# Designing a minibinder against a BrnT family toxin

Target, a BrnT family toxin: MKIENISIKWTKWSIEHISRHNVQPEEVDICLFDNEPIVFKASKKSKDRYVVLCQCPHGRYLMIVISIPDSQGNVKVITARDMVNRERKYYLSKRR

Starting binder: NGEIITEAEYRAIARKLREERRKMRKKFRAAGGKDKKLKRKFEKLYRKNMVALHEQYKASLALQ

The two are predicted to dock like this:
């Protein structure tokens, strides 16, 4: 999957959902397409999700879960939150 | 404030902003990647425009 070719389909629900983790949708848009995100599938089997680890320009480390892109390249944001310690260590060790 | 936008209009504007950022990053690298002040300036403008877009779209959603 090429992050640069996707577009996020924001809904009232998804904006409200991530606000519970104090994440704004503009942070996701900015972070997702910045600072060399690390992308991997949430599960190899039947799950239709990607996990994205990225650092926002203001320094915040986010874990973002997105759907597989549809035929037009649109994704939904399923959730977004701050990275936990293990995720941040992994991200920093792999980011180059 | 500003005009109400649809979800499709939001996506088109966001894509355009990302394309402009890609062009500026490409120019910055082609010029040697040394002018850090210029890089910070165009990245800050991109973030400002993206924040403004999201504020407009959130306001549009609230009016539905």
């Amino acid at each position: 999957m090429k992050i640069e070719n996707i577009s996020i389909k924001w809904t009232k629900w998804s904006i409200e959902h991530i606000s519970r983790h104090n994440v704004q949708p503009e942070e996701v848009d900015i972070c997702l397409f910045d600072n060399e995100p690390i992308v991997f599938k949430a599960s190899k089997k039947s799950k239709d999700r990607y996990v994205v680890l990225c650092q926002c320009p203001h320094g915040r480390y986010l874990m973002i879960v997105i759907s597989i892109p549809d035929s037009q390249g649109n994704v939904k944001v399923i959730t977004a939150r701050d990275m936990v310690n293990r995720e941040r260590k992994y991200y920093l060790s792999k980011r180059r | 404030n500003g005009e109400i936008i649809t979800e499709a209009e939001y996506r088109a504007i966001a894509r355009k902003l990302r394309e402009e950022r890609r062009k500026m990053r490409k120019k910055f690298r082609a010029a040697g990647g040394k002018d850090k002040k210029l890089k910070r300036k165009f990245e800050k403008l991109y973030r400002k425009n993206m924040v403004a877009l999201h504020e407009q779209y959130k306001a549009s959603l609230a009016l539905q």

All structures, and all effects of swaps on binding, were computed rather than measured.

1. The starting binder, as the first parent, received E to L at position 7 and R to G at position 18, both in helix 1. E7 had rested against target K9, while R18 had touched target F33 and hydrogen-bonded to the I6 backbone. The pair was expected to hurt binding and was dropped. No reliable binding pose emerged; glycine may have both removed contacts and loosened the helix.

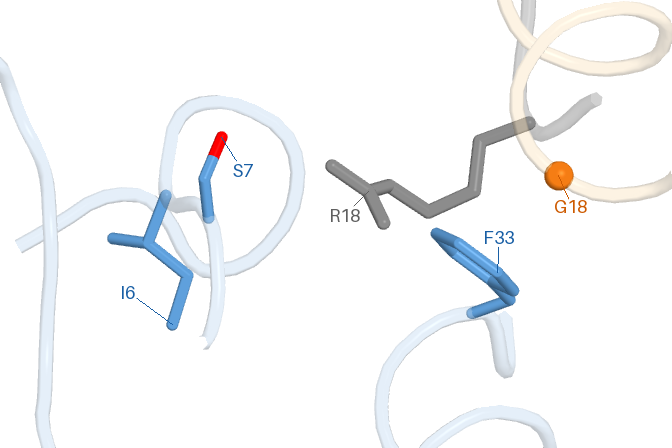
R to G at position 18 near target I6, S7 and F33, with the old side chain gray, the new residue orange and target residues blue. These views use one predicted model apiece and draw its polar contacts as dashes; the text follows the consensus of the predictions, so the two can differ.

2. This variant combined E to R at position 7, R to I at position 18 and Y to R at position 46. Beyond the E7 and R18 contacts, it altered a helix 2 tyrosine that grazed target D29 and I30. The predicted effect was negative, so the parent stayed. The binder could not be placed confidently, though arginine near target K9 might be repelled.

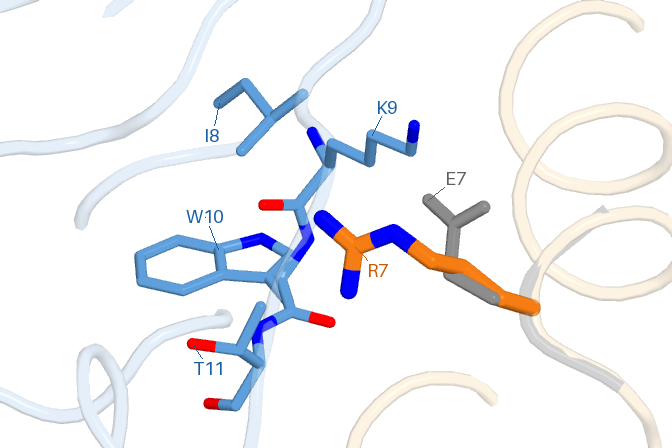
E to R at position 7, overlaid on the parent's pose near target K9 and W10.

3. Next came K to A at loop position 34 and H to E at position 54 in helix 2. K34 had no lasting contact, whereas H54 nestled among target W10, P25 and E26 and hydrogen-bonded to D29. Predicted to be very harmful, the variant was discarded. Its pose was uncertain, but a carboxylate beside the target's acidic E26 and D29 was a plausible culprit.

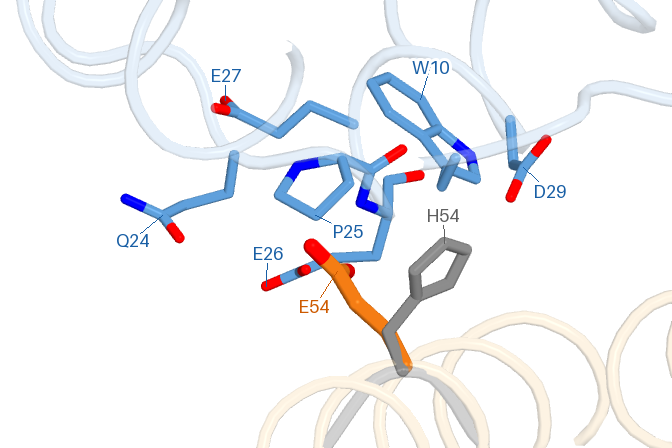
H to E at position 54, overlaid on the parent's pose near target W10, E26 and D29.

4. R to V at position 18 was paired with V to K at position 51 in helix 2, replacing residues that leaned on target F33 and E26, respectively. These swaps were expected to reduce affinity and were not kept. Lysine might have paired with target E26, but no dependable pose supported that.

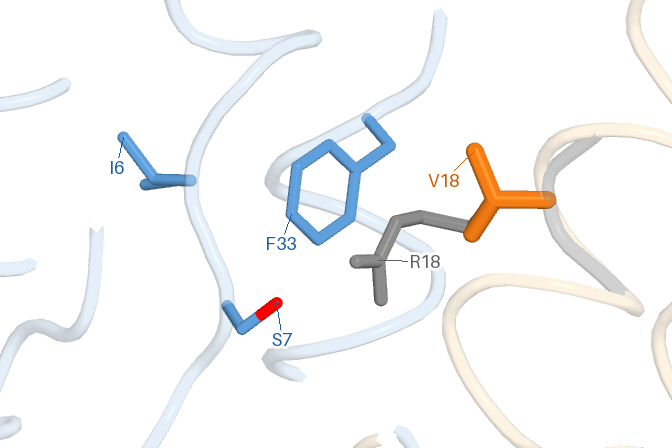
R to V at position 18, overlaid on the parent's pose near target I6 and F33.

5. Helix 2 took V to D at position 51 and Y to V at position 57. V51 had touched target E26, and Y57 had lain against target W10, hydrogen-bonding to its backbone. The result was computed to be strongly unfavorable, and the parent stood. With no clear pose, charge repulsion and the lost aromatic ring were both candidate causes.

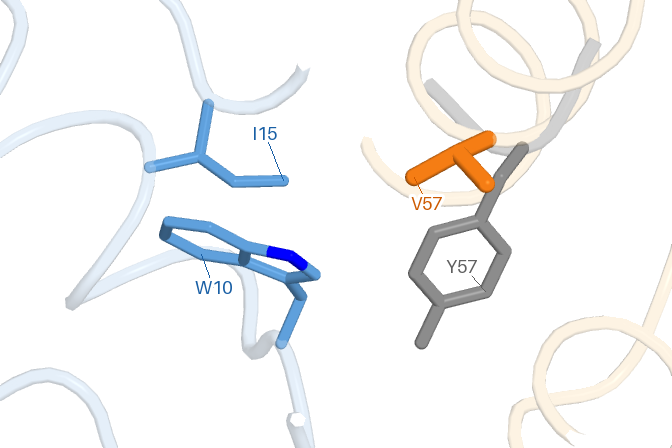
Y to V at position 57, overlaid on the parent's pose near target W10 and I15.

6. R to Y at position 11 accompanied R to M at position 18. In helix 1, R11 had stretched along target S7, I8 and K9 and hydrogen-bonded to N74, while R18 met target I6 and F33. The variant was predicted to be harmful and was set aside. Its placement was unresolved; perhaps the less polar replacements could not reproduce the arginines' hydrogen bonds.

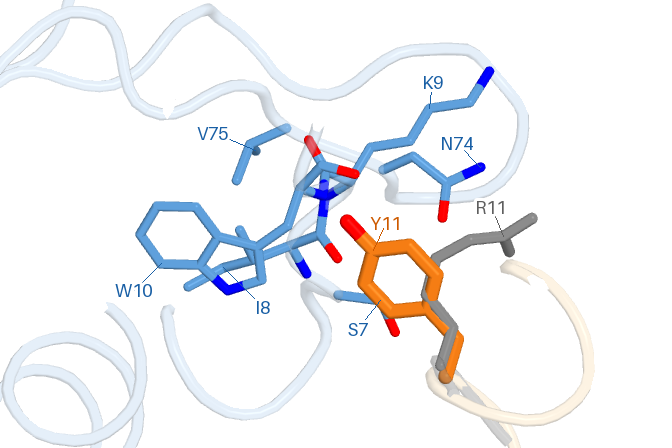
R to Y at position 11, overlaid on the parent's pose near target S7, K9 and N74.

7. The swaps were R to Y at position 18 and R to K at position 21, both beside target F33. R21, in helix 1, had hydrogen-bonded to that residue's backbone and formed a salt bridge with target D34. Together they were expected to hurt, and neither was retained. No trustworthy pose resulted. Lysine keeps the charge but may lack arginine's hydrogen-bonding geometry.

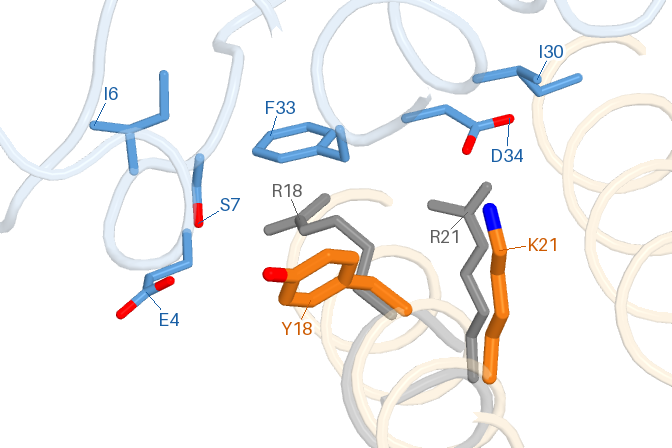
R to Y at position 18 and R to K at position 21, overlaid on the parent's pose near target F33 and D34.

8. This variant carried E to D at position 7, R to K at position 21 and K to E at position 58. E7 and R21 had met target K9 and D34, respectively; K58, in helix 2, had touched target P25, hydrogen-bonded to Q24 and paired with E26. A negative predicted effect left the parent in place. The pose was indeterminate, but reversing the charge opposite target E26 probably contributed.

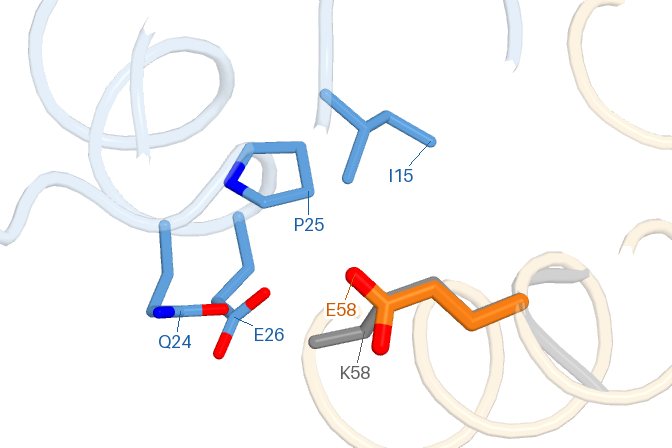
K to E at position 58, overlaid on the parent's pose near target Q24, P25 and E26.

9. Helix 1 received Y to Q at position 10 and R to Q at position 11. Y10 had hydrogen-bonded to target W10 and D29, and R11 had followed the target's S7 to K9 strand. The pair was expected to enhance affinity greatly, and this variant became the parent. Q10 only brushed the target, while Q11 hydrogen-bonded to target S7 and N74 and lay against I8 and K9. Binder Y57 also gained contact with target I15. Smaller, neutral side chains may have let the helices seat better, though neither swap was tested alone.

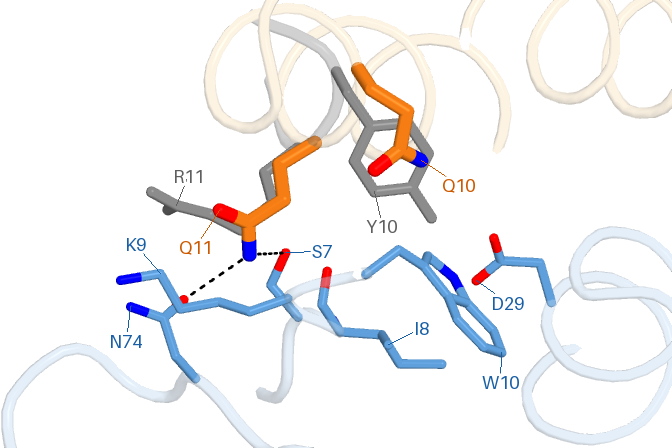
Y to Q at position 10 and R to Q at position 11, near target S7, W10, D29 and N74.

10. Q to W at position 11 and R to N at position 21 replaced the hydrogen-bond partner of target S7 and N74 and the salt-bridge partner of D34. The combination was computed to be highly unfavorable and was dropped. No convincing pose appeared. Tryptophan may have been too bulky, and asparagine offers no charge to pair.

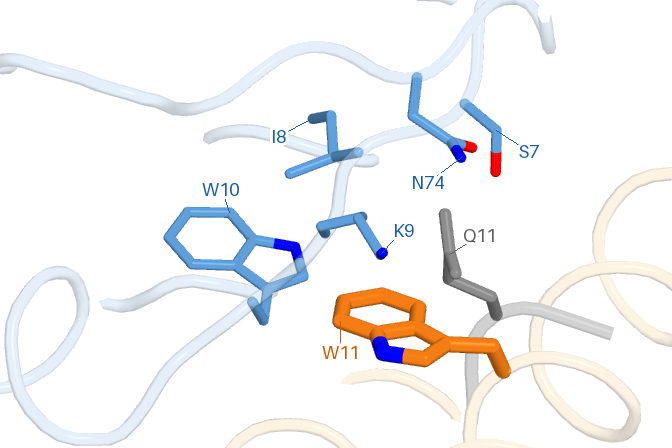
Q to W at position 11, overlaid on the parent's pose near target S7 and N74.

11. I to L at loop position 4 came with I to A at position 13 and R to K at position 15 in helix 1. Only R15 had steadily engaged the target, hydrogen-bonding to its S7. The set was predicted to be helpful and became the parent. None of the new residues made a lasting contact, so the interface did not explain the gain.

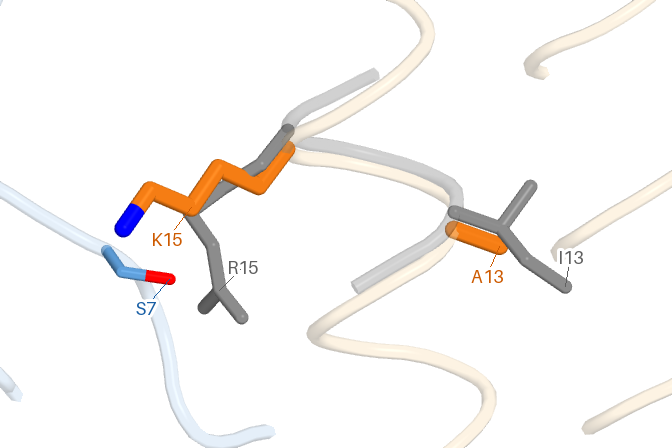
R to K at position 15 and I to A at position 13, with target S7.

12. The swaps were A to Q at position 14, F to Y at position 28 and K to R at position 58. In helix 1, A14 had skimmed target D29 and F28 had no steady partner; K58 had engaged target Q24, P25 and E26. The predicted effect was strongly negative, so the parent stayed. Q14 reached target D29 and the I8 backbone, R58 kept only the salt bridge to target E26, and binder R18 lost one it had formed with target D29. Crowding around that aspartate may have contributed.

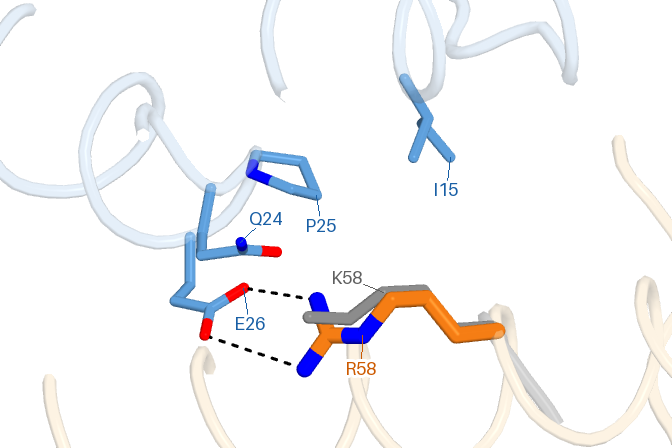
K to R at position 58, near target Q24, P25 and E26.

13. R to H at position 18 joined M to Y at position 50 in helix 2. R18 had paired with target D29 and touched F33, and M50 had lain across target E26, D29 and I30. Expected to hurt considerably, the variant was discarded. Both replacements kept those neighbors, but the salt bridges from binder positions 18 and 21 disappeared, as did Q11's hydrogen bond to target S7. Histidine, shorter and mostly neutral, probably substituted poorly for arginine.

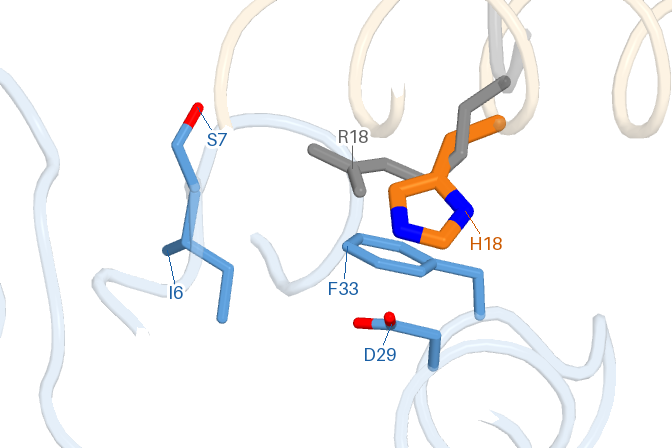
R to H at position 18, near target D29 and F33.

14. A to Q at position 14 and K to R at position 58 returned, with L to I at position 17 in helix 1. A14 and K58 had faced target D29 and E26, respectively, while L17 lacked a steady contact. The variant was computed to be unfavorable and was not kept. Q14 hydrogen-bonded to target D29 and the I8 backbone, and further backbone bonds appeared elsewhere. However, binder Q11 lost target S7 and I8, and R58 missed target P25, suggesting that the new contacts came at the expense of better ones.

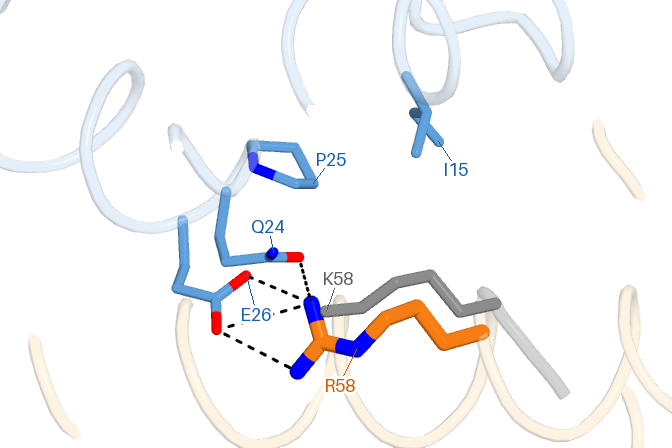
K to R at position 58, with target I15, Q24, P25 and E26.

15. This variant had I to L at loop position 5, M to E at position 24 in helix 1 and K to E at position 36 in helix 2. None of the old residues consistently touched the target. The swaps were expected to reduce affinity sharply and were dropped. No reliable pose remained, and direct contacts offered no explanation, though added negative charge might suit this acidic site poorly.

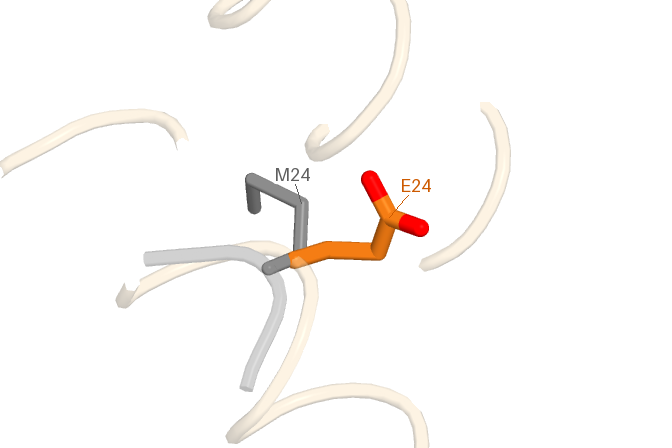
M to E at position 24, overlaid on the parent's pose, with no target residue close enough to draw.

16. A to Q at position 14, at the edge of target D29, was combined with K to E at position 36, which had no regular partner. They were predicted to be harmful, and the parent stood. Q14 hydrogen-bonded to target D29, while binder R18 gave up that residue and bonded to the target's E4 backbone. Glutamine again seemed to disturb its neighbors, although it was never tested alone.

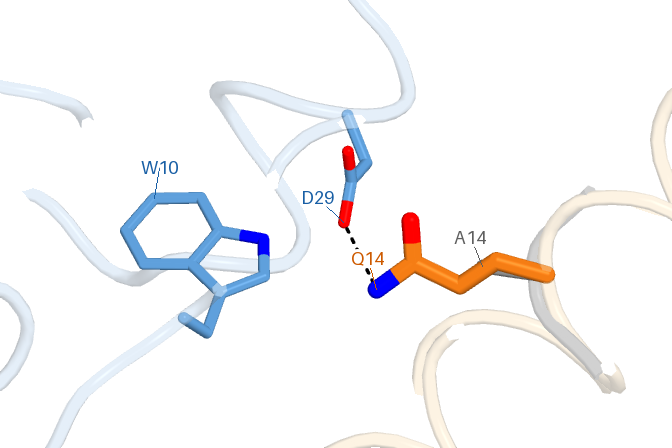
A to Q at position 14, near target W10 and D29.

17. R to H at position 25 in helix 1 came with E to D at position 55 and K to E at position 58 in helix 2. R25 and K58 had formed salt bridges with target D34 and E26, respectively, and E55 had sat near the like-charged E26. The predicted effect was severely negative, and nothing carried forward. The pose was uncertain, but losing positive charge opposite both target acids was a likely cause.

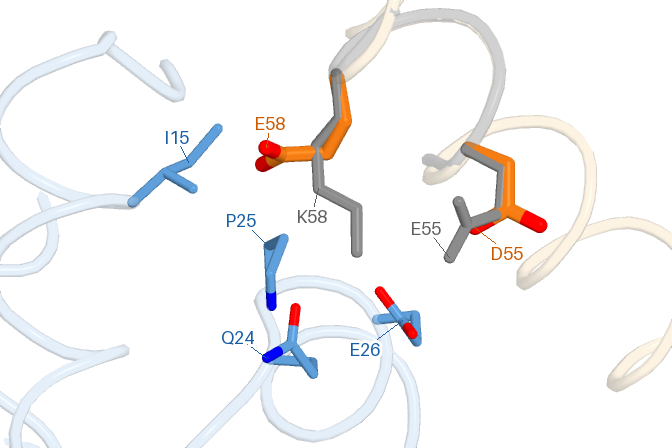
K to E at position 58 and E to D at position 55, overlaid on the parent's pose near target Q24 and E26.

18. Helix 2 took R to K at position 40 and H to F at position 54. R40 had no persistent contact, while H54 sat against target W10, P25 and E26 and hydrogen-bonded to D29. This variant was predicted to be very harmful and was set aside. It gave no dependable pose. Phenylalanine, like glutamate earlier, cannot donate that hydrogen bond, which may explain both results.

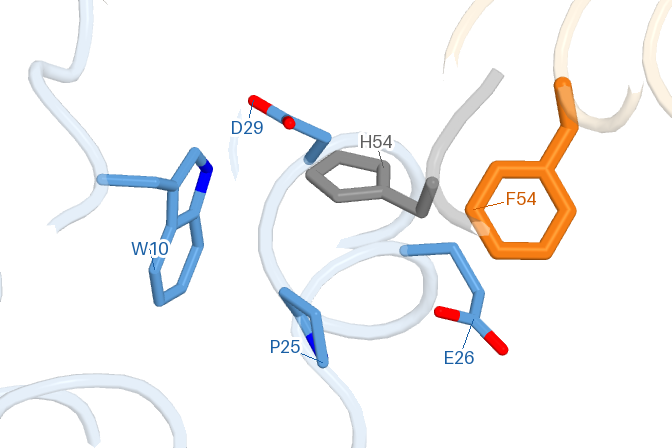
H to F at position 54, overlaid on the parent's pose near target W10, P25 and D29.

19. The swaps were Q to P at position 11, V to A at position 51 and K to I at position 58. Q11 had engaged the target's S7 to K9 strand and N74, and the other two had met target E26. Computed to be strongly unfavorable, they were discarded. The binder shifted, bringing its L4, Y46 and L53 against the target, and none of the replacements held a steady contact. Proline may have distorted helix 1, while isoleucine could not preserve the salt bridge.

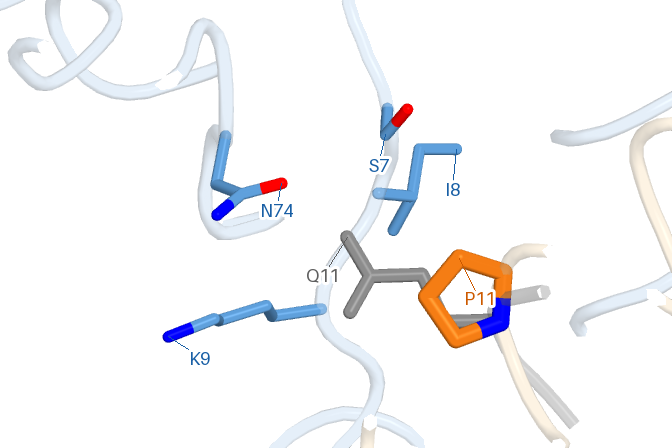
Q to P at position 11, near target S7, I8, K9 and N74.

The best design was variant 11, which also carried the swaps from variant 9 and was predicted to bind far better than the start: NGELITEAEQQAAAKKLREERRKMRKKFRAAGGKDKKLKRKFEKLYRKNMVALHEQYKASLALQ

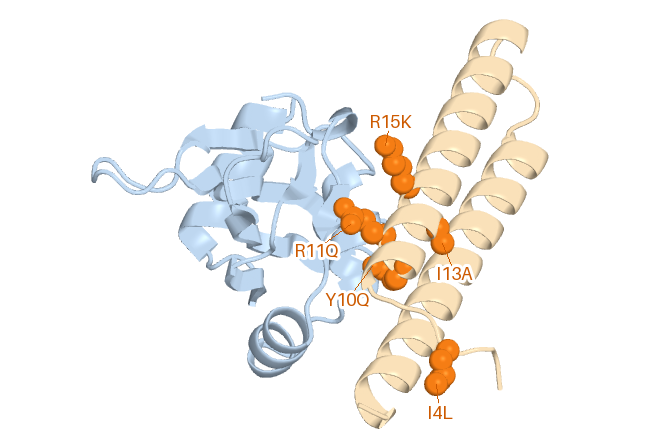
The final complex, with the target pale blue, the binder pale orange and side chains that differ from the start as orange spheres.

In helix 1, the predictions favored glutamines at positions 10 and 11 together, with Q11 hydrogen-bonding to target S7 and N74, and a small alanine at position 14. They also favored positive charges facing the target's acids: binder R18 opposite D29, R21 and R25 opposite D34, and K58 opposite E26. In helix 2, the preferred design kept M50 and V51 packed around target E26, H54 hydrogen-bonded to target D29, and aromatic Y57 against target W10 and I15.

The predictions disfavored variants that replaced binder R18 or H54, put acids at positions 51, 54 or 58, placed glutamine at position 14, or introduced an aromatic residue or proline at position 11. Every variant combined swaps, so these single-position preferences remain inferences.